Q: The target is a DUF4279 domain-containing protein from Pseudomonadota: MYPFRFEVSLRVFSKSVEPTEIAAQLGLAPKWKHKIGEQRTTPKGDPLDGVYDSSYCSFSLIRLGEEELHEMLSRTADELFPHKDLFCRIRAEGGRTEFFVGWYSTGNSGDELSCSLLGKLGELQIDLALDVYGE

The starting binder is a nanobody: EVKLVESGGGLVQPGGSLRLSCAASGFILRLSRMGWYRQTPGKQRDLVADIISRDWISYGDSVKGRFTISRDNTKNTVYLQMNSLKPEDTAVYYCARFNDIVDPGDEYWGQGTQVTVSS

In silico complex, binder last:
């Protein structure tokens, strides 16, 4: 028995590819973005001194129906596969792409991440980051 | 409830060192977007260092090579080691946690700790 709530974002860190190009290629609207040379700001938009030294964008991923975490990750990996060259380029140039999972539970919880799923993530060069919360 | 408590500030001579700590509490167990920011009176807060994921760290240009951010996950504490301090480093130093996964984005700030670099 593994009841838990989860949220998944795709996070992309790049020194060379601009957030607008990433968003356009993926066909996704970023929740948060900045590019190298822009004024730094807080998440709420308040100005900070200085400029960003890299590009970043975050995309909230939509859970379809009642899919479990492993199903959502597998479906999203399949949808992202046409963009494999983008993710490989980002990693090769010193960037990073990750699925960032907020995992919220109140006790014993779990999911199975099959070798097939993990293989898809490896081929795409996408990390899996789990931020696990418990009570 | 997320709570951030800074400590370790004080008066130090130029060339000296200080280590700041930010004790975080709440139900966040791991990979948080954490950072140190500083502010002098009348100016915007300035990035000192942040750590977003396991290995993605940024430093402000004026502190690169002198300051190091680190994290102890077992204590849910973030550190800032400040070496070769200069009078220009005098400021209130704030620990912050940014959460840009939610919409609207959340930000949490500590109360700040004063660092004064003076002979």
């Amino acid at each position: 028995m593994y009841p838990f709530r989860f949220e998944v974002s795709l996070r992309v860190f790049s020194k060379s590819v601009e957030p607008t190009e990433i968003a356009a290629q993926l066909g996704l609207a970023p929740k948060w973005k900045h590019k190298i040379g822009e004024q730094r700001t807080t998440p709420k938009g308040d100005p900070l001194d200085g400029v960003y030294d890299s590009s970043y964008c975050s995309f909230s991923l939509i859970r379809l129906g009642e899919e479990e975490l492993h199903e959502m990750l597998s479906r999203t990996a399949d949808e992202l596969f046409p963009h494999k060259d983008l993710f490989c380029r980002i990693r090769a140039e010193g960037g990073r792409t990750e699925f960032f999972v907020g995992w919220y539970s109140t006790g014993n919880s779990g999911d199975e991440l099959s070798c097939s799923l993990l293989g898809k993530l490896g081929e795409l060069q996408i990390d899996l980051a789990l931020d696990v919360y418990g009570e | 409830e997320v709570k951030l408590v800074e400590s370790g500030g004080g008066l130090v001579q130029p060339g000296g060192s200080l280590r700041l700590s930010c004790a975080a509490s709440g139900f966040i167990l791991r990979l948080s977007r954490m950072g140190w920011y500083r502010q002098t009176p009348g100016k915007q807060r300035d990035l000192v260092a942040d750590i977003i994921s396991r290995d993605w760290i940024s430093y402000g240009d004026s502190v690169k090579g002198r300051f190091t951010i680190s994290r102890d996950n077992t204590k849910n504490t973030v550190y800032l080691q400040m070496n070769s301090l200069k009078p220009e480093d005098t400021a209130v130093y704030y620990c912050a946690r940014f959460n840009d996964i939610v919409d609207p984005g959340d930000e949490y700030w500590g109360q700040g700790t004063q660092v004064t670099v003076s002979s």

Where do they meet?

A: On the target's strands and neighboring loops. Numbering runs sequentially along each chain, without an antibody scheme. The binder's CDR1 lies against target Phe100, Ala129 and Tyr133, and CDR2 around target Phe13, Asp53 and Arg96. CDR3 reaches target Lys31, Trp32, Phe100 and the loop around Pro43, while the framework meets target Arg40 and Pro47 through Asp49. Every structure and change in binding described here is computed rather than measured.

Q: With the starting binder as the reference, what does Ser58→Tyr do?

A: Predicted affinity falls sharply. In CDR2, Ser58 hydrogen-bonds to target Asp53, whereas the tyrosine candidate has no reliable pose. Tyrosine keeps a hydroxyl, but probably holds it too far out to make the same bond.

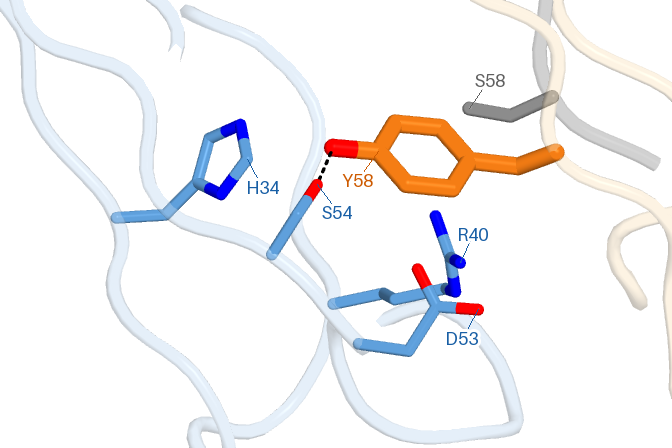
Binder Ser58→Tyr, with the old side chain gray, the new one orange, and target His34, Arg40, Asp53 and Ser54 blue. In every panel, a dashed line is a polar contact in that particular model; only those that persist from model to model count as bonds in the text.

Q: What about Phe98→Val in CDR3?

A: It is a far poorer predicted binder. Phe98 rests against target Thr42 and Pro43, and with valine the binder cannot be placed with confidence. Aromatic rings pack well against proline, and a short, branched side chain may be unable to cover that surface.

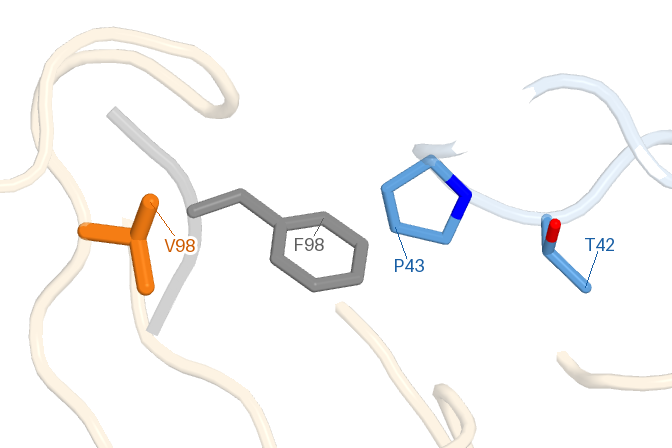
Binder Phe98→Val beside target Thr42 and Pro43.

Q: And Leu29→Ile in CDR1?

A: Computed binding is essentially unchanged, so the reference stays. Neither residue makes a lasting contact with the target, which fits an uneventful swap between similar hydrophobic side chains.

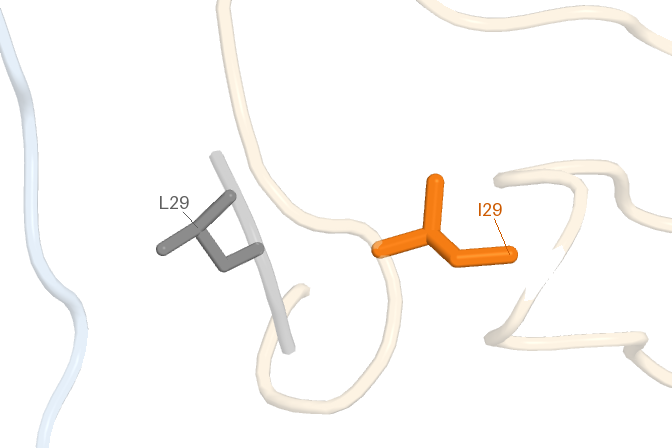
Binder Leu29→Ile, with the old binder laid onto the new pose and no target residue near enough to draw.

Q: How does Trp56→Phe in CDR2 fare?

A: It underperforms in silico. Trp56 lies across target Phe13, Lys15, Ser54 and Gly95, while the phenylalanine candidate's placement is uncertain. The smaller ring may not span this broad patch.

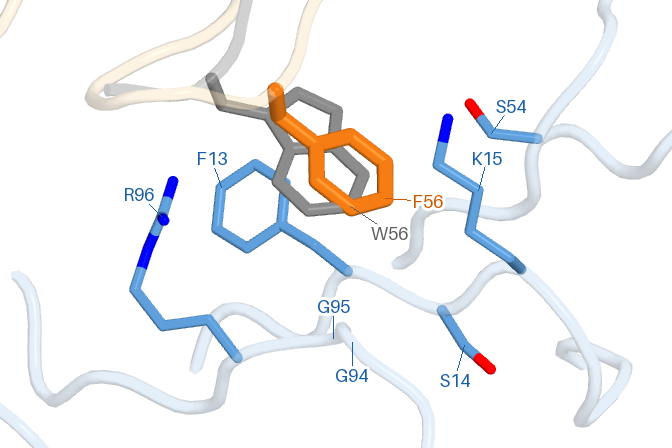
Binder Trp56→Phe among target Phe13, Lys15, Ser54 and Gly95.

Q: And Trp56→Tyr?

A: Computed binding goes down steeply. No dependable pose emerges to replace the tryptophan's packing around target Phe13. Aromatic character alone seems insufficient, though the contacts do not explain why tyrosine loses more than phenylalanine.

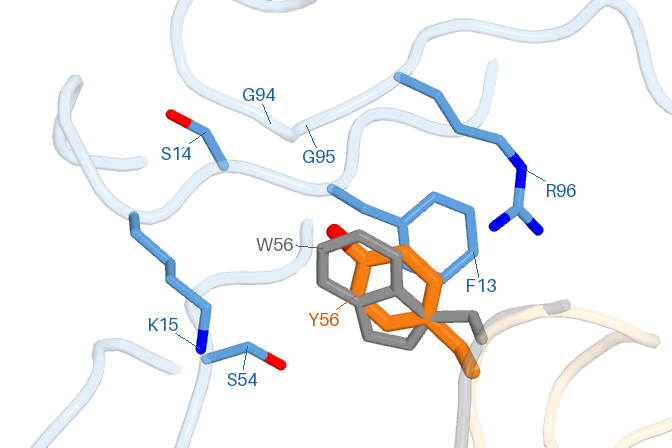
Binder Trp56→Tyr among target Phe13, Lys15, Ser54 and Gly95.

Q: What happens with Asp106→Glu in CDR3?

A: Predicted affinity rises, and this candidate becomes the reference. Both residues only graze target Pro43, but elsewhere binder Arg33 gains a hydrogen bond to target His34. The edit keeps the charge and lengthens the side chain, so the benefit may be indirect; its own contacts do not account for it.

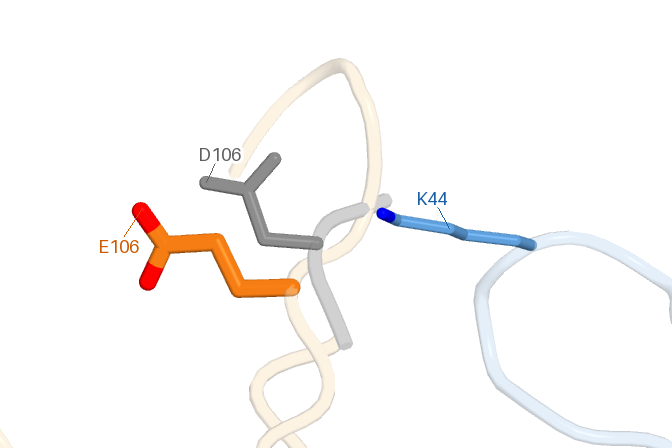
Binder Asp106→Glu near target Lys44.

Q: What does Asp103→Ile do in the same loop?

A: It is predicted to weaken binding greatly. Asp103 only brushes target Lys31, and the isoleucine candidate has no trustworthy pose. So slight a contact does not explain the loss, although a branched hydrophobic residue might disturb the loop's shape.

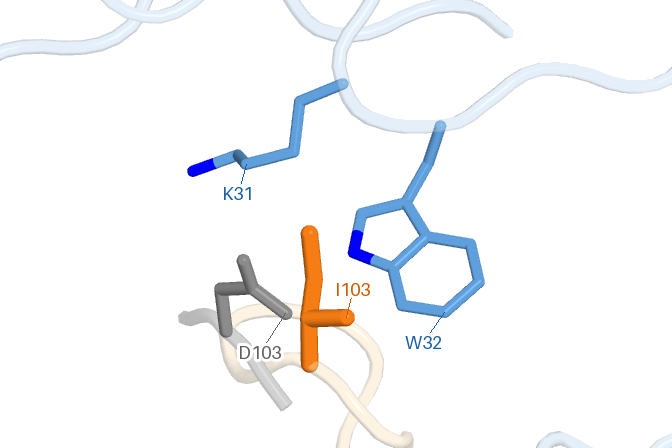
Binder Asp103→Ile near target Lys31 and Trp32.

Q: What about Ile28→Ser, Val102→Phe and Asp103→Asn together?

A: The combination outperforms in silico, and all three edits enter the reference. In CDR3, Val102 only skims target Lys31, whereas Phe102 lies against target Glu7, Val8, Ser9, Phe100 and Gly102. Ser28 in CDR1 gives up a faint touch on target Asp131 and Val132, as Asn103 does on target Lys31.

Elsewhere, binder Asp100 gains backbone hydrogen bonds with target Tyr56 and Ser58, binder Ile101 meets target Arg11, and binder Arg33 loses its bond to target His34. The new ring plausibly fills space left open by the target's glycine, but no edit can be credited alone.

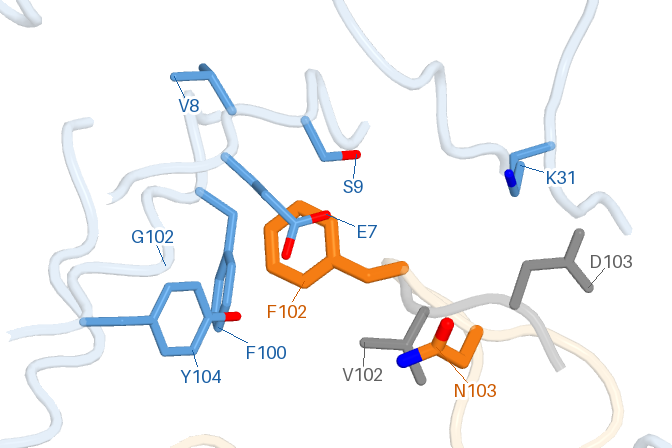
Binder Val102→Phe and Asp103→Asn with target Glu7, Val8, Ser9, Lys31, Phe100 and Gly102.

Q: How does Phe98→Ser compare with that reference?

A: Predicted affinity drops a long way. The ring that covers target Thr42 and Pro43 is gone, and the binder's position becomes uncertain. As with valine, the likely problem is too little packing surface.

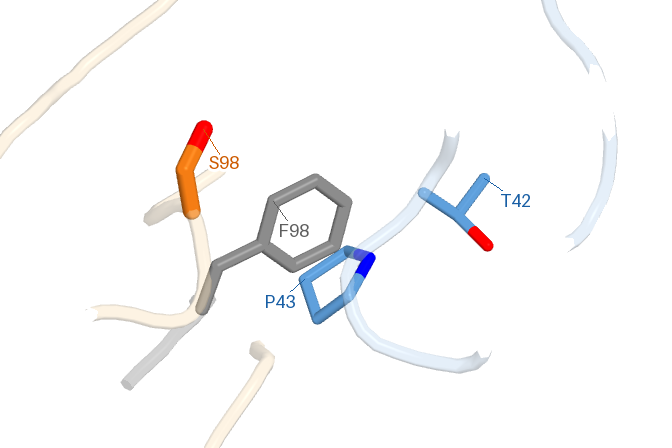
Binder Phe98→Ser beside target Thr42 and Pro43.

Q: And Leu31→Pro in CDR1?

A: Computed binding holds about level, and Leu31 stays. Leucine sits against target Phe100 and Asp131, while proline keeps no regular contact. Binder Asp100 also loses its backbone bond with target Tyr56, and binder Phe102 its contact with target Ser9. Binder Arg33 is no longer close to the like-charged target Arg40, which may offset those losses.

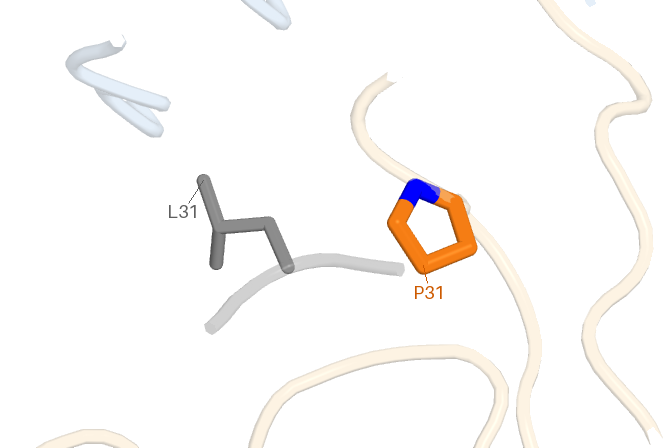
Binder Leu31→Pro, with the old binder laid onto the new pose and no target residue within drawing range.

Q: What does Ser28→Thr do?

A: It makes no appreciable difference to predicted affinity, so Ser28 remains. Serine has no persistent target contact, and threonine's extra methyl brings only a glancing touch on target Asp131 and Val132. This position appears peripheral.

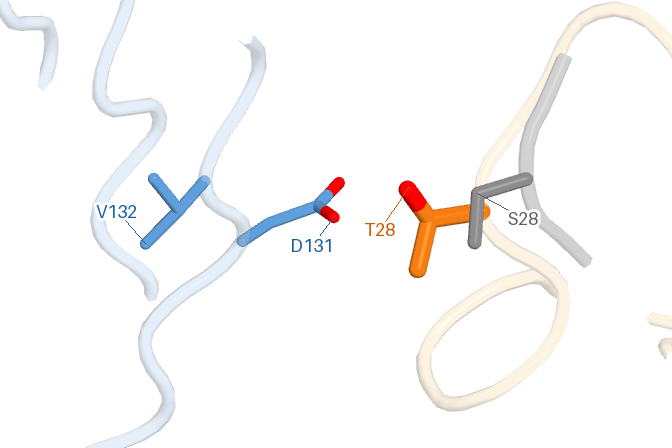
Binder Ser28→Thr near target Asp131 and Val132.

Q: What about Ile101→Pro in CDR3?

A: This candidate is a better predicted binder and takes over as the reference. Proline keeps isoleucine's packing against target Arg11 and Phe100. Binder Asn99 replaces binder Asp100 against target Trp32, and Asp100 also loses its packing and backbone bond with target Tyr56. The contacts alone do not explain the gain, but proline restricts the backbone and may favor the loop's bound shape.

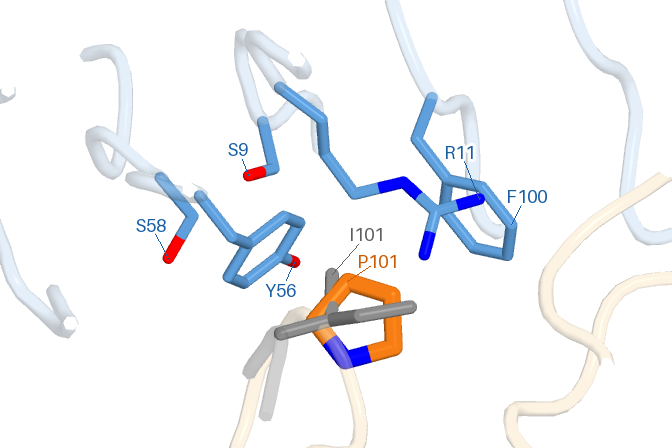
Binder Ile101→Pro with target Ser9, Arg11, Tyr56, Ser58 and Phe100.

Q: And Trp56→Pro?

A: It underperforms badly in silico. In the reference, Trp56 covers target Phe13, Lys15, Ser54, Gly94 and Gly95, and hydrogen-bonds to that serine. The proline candidate cannot be positioned reliably. Proline has neither the broad ring nor its hydrogen-bond donor, and may also distort CDR2.

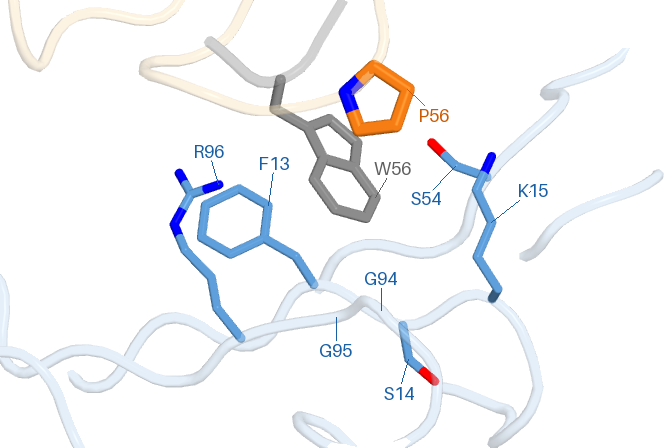
Binder Trp56→Pro among target Phe13, Lys15, Ser54, Gly94 and Gly95.

Q: What comes of combining Trp56→Gln, Ser58→His and Gly105→Met?

A: Computed binding goes far down. The edits replace the tryptophan over target Phe13, the serine bonded to target Asp53, and a CDR3 glycine that lightly touches target Trp32, Pro43 and Lys44. No convincing pose results. Earlier candidates make both CDR2 edits suspects, but the effects cannot be separated.

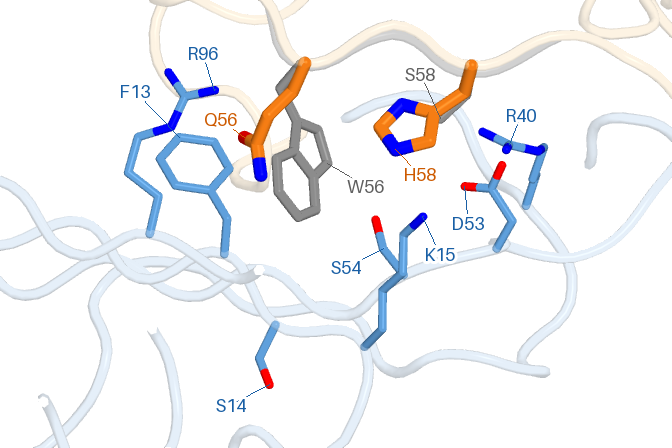
Binder Trp56→Gln and Ser58→His, laid onto the earlier design's pose, with target Phe13, Lys15, Arg40, Asp53 and Ser54.

Q: How does Ser32→Lys in CDR1 fare?

A: It is predicted to strengthen binding and is carried into the reference. Ser32 has no stable target contact, while Lys32 forms a salt bridge with target Asp131. The long, positive side chain probably helps by reaching a carboxylate that serine cannot.

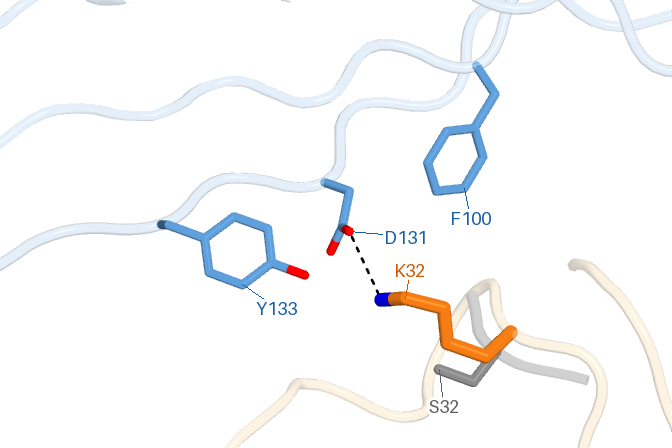
Binder Ser32→Lys with target Phe100, Asp131 and Tyr133.

Q: What does Phe98→Leu do?

A: Predicted affinity falls heavily. Leucine still contacts target Pro43 but no longer target Thr42. Hydrogen bonds also disappear between binder Glu107 and target Thr42, and between binder Ser53 and target Glu98. Although Glu107 is no longer near the like-charged target Asp46, that apparently does not compensate. Together with valine and serine, leucine suggests that this spot needs a broad, flat ring.

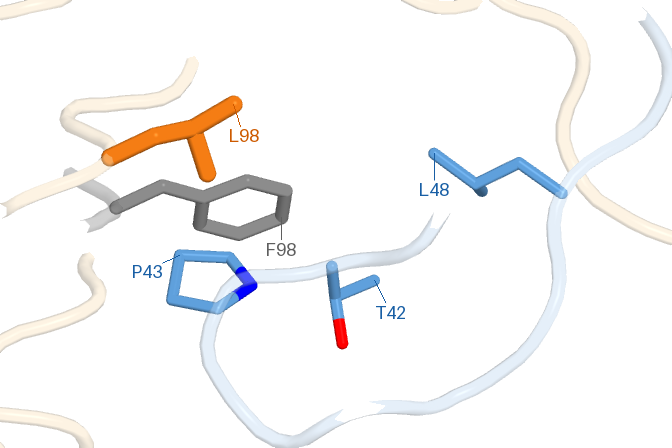
Binder Phe98→Leu beside target Thr42, Pro43 and Leu48.

Q: And Glu107→Pro in CDR3?

A: The result is a much poorer predicted binder. Despite lying near target Asp46, Glu107 hydrogen-bonds to target Thr42 and the backbone of target Lys44, and rests against target Pro43 and Lys44. With proline, the pose is unresolved. Its side chain cannot accept those bonds, and its rigidity may not suit this part of the loop.

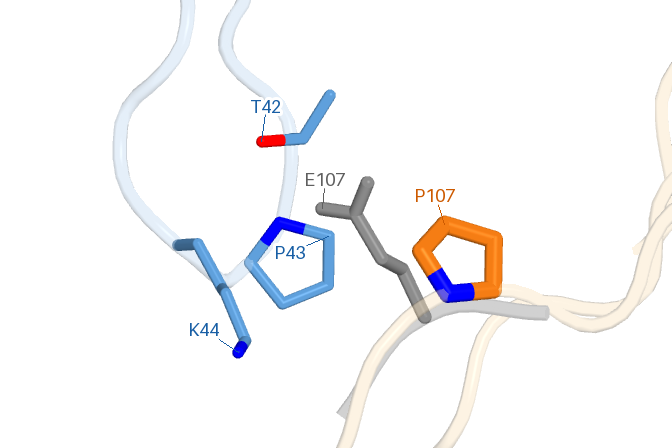
Binder Glu107→Pro beside target Thr42, Pro43 and Lys44.

Q: What happens with Ser58→Gly?

A: Computed binding goes down by a wide margin. The hydrogen bond to target Asp53 gives way to faint contact with that residue and target Arg40. Binder Leu31 and Arg33 also lose hydrogen bonds with target Arg11 and His34, respectively, and binder Gln44 leaves target Pro47. Read alongside tyrosine, this suggests that both serine's hydroxyl and its small size matter.

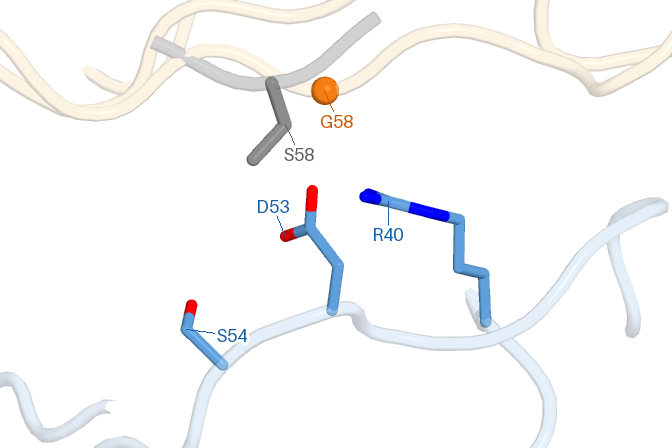
Binder Ser58→Gly with target Arg40, Asp53 and Ser54.

Q: Which design comes out best overall?

A: The reference carrying Ile28→Ser, Ser32→Lys, Ile101→Pro, Val102→Phe, Asp103→Asn and Asp106→Glu. It is a far better predicted binder than the start, with a confidently modelled interface.

Its sequence is: EVKLVESGGGLVQPGGSLRLSCAASGFSLRLKRMGWYRQTPGKQRDLVADIISRDWISYGDSVKGRFTISRDNTKNTVYLQMNSLKPEDTAVYYCARFNDPFNPGEEYWGQGTQVTVSS

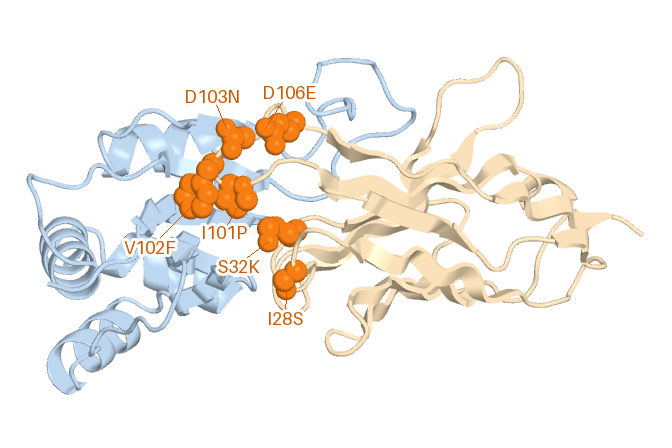
The whole final complex, with the target pale blue, the binder pale orange, and side chains that differ from the start as orange spheres.

Q: So what does this target want from a binder?

A: The predictions favor keeping binder Trp56, Ser58, Phe98 and Glu107. That means a large indole over the patch around target Phe13, a small hydroxyl for target Asp53, an aromatic face on target Thr42 and Pro43, and a hydrogen-bond acceptor for that same loop, though Glu107 is compared only with proline.

They also favor binder Lys32 as a positive partner for target Asp131, Pro101 against target Arg11 and Phe100, and Glu106 for reasons that remain unclear. Binder Phe102 adds a ring on the target's strands, but is supported only in company with Ser28 and Asn103.

Binder positions 28, 29 and 31 tolerate the single edits tried, without predicted gain. The predictions argue against shrinking Trp56 or Phe98, enlarging or removing the Ser58 side chain, and placing isoleucine at binder position 103 or proline at 107.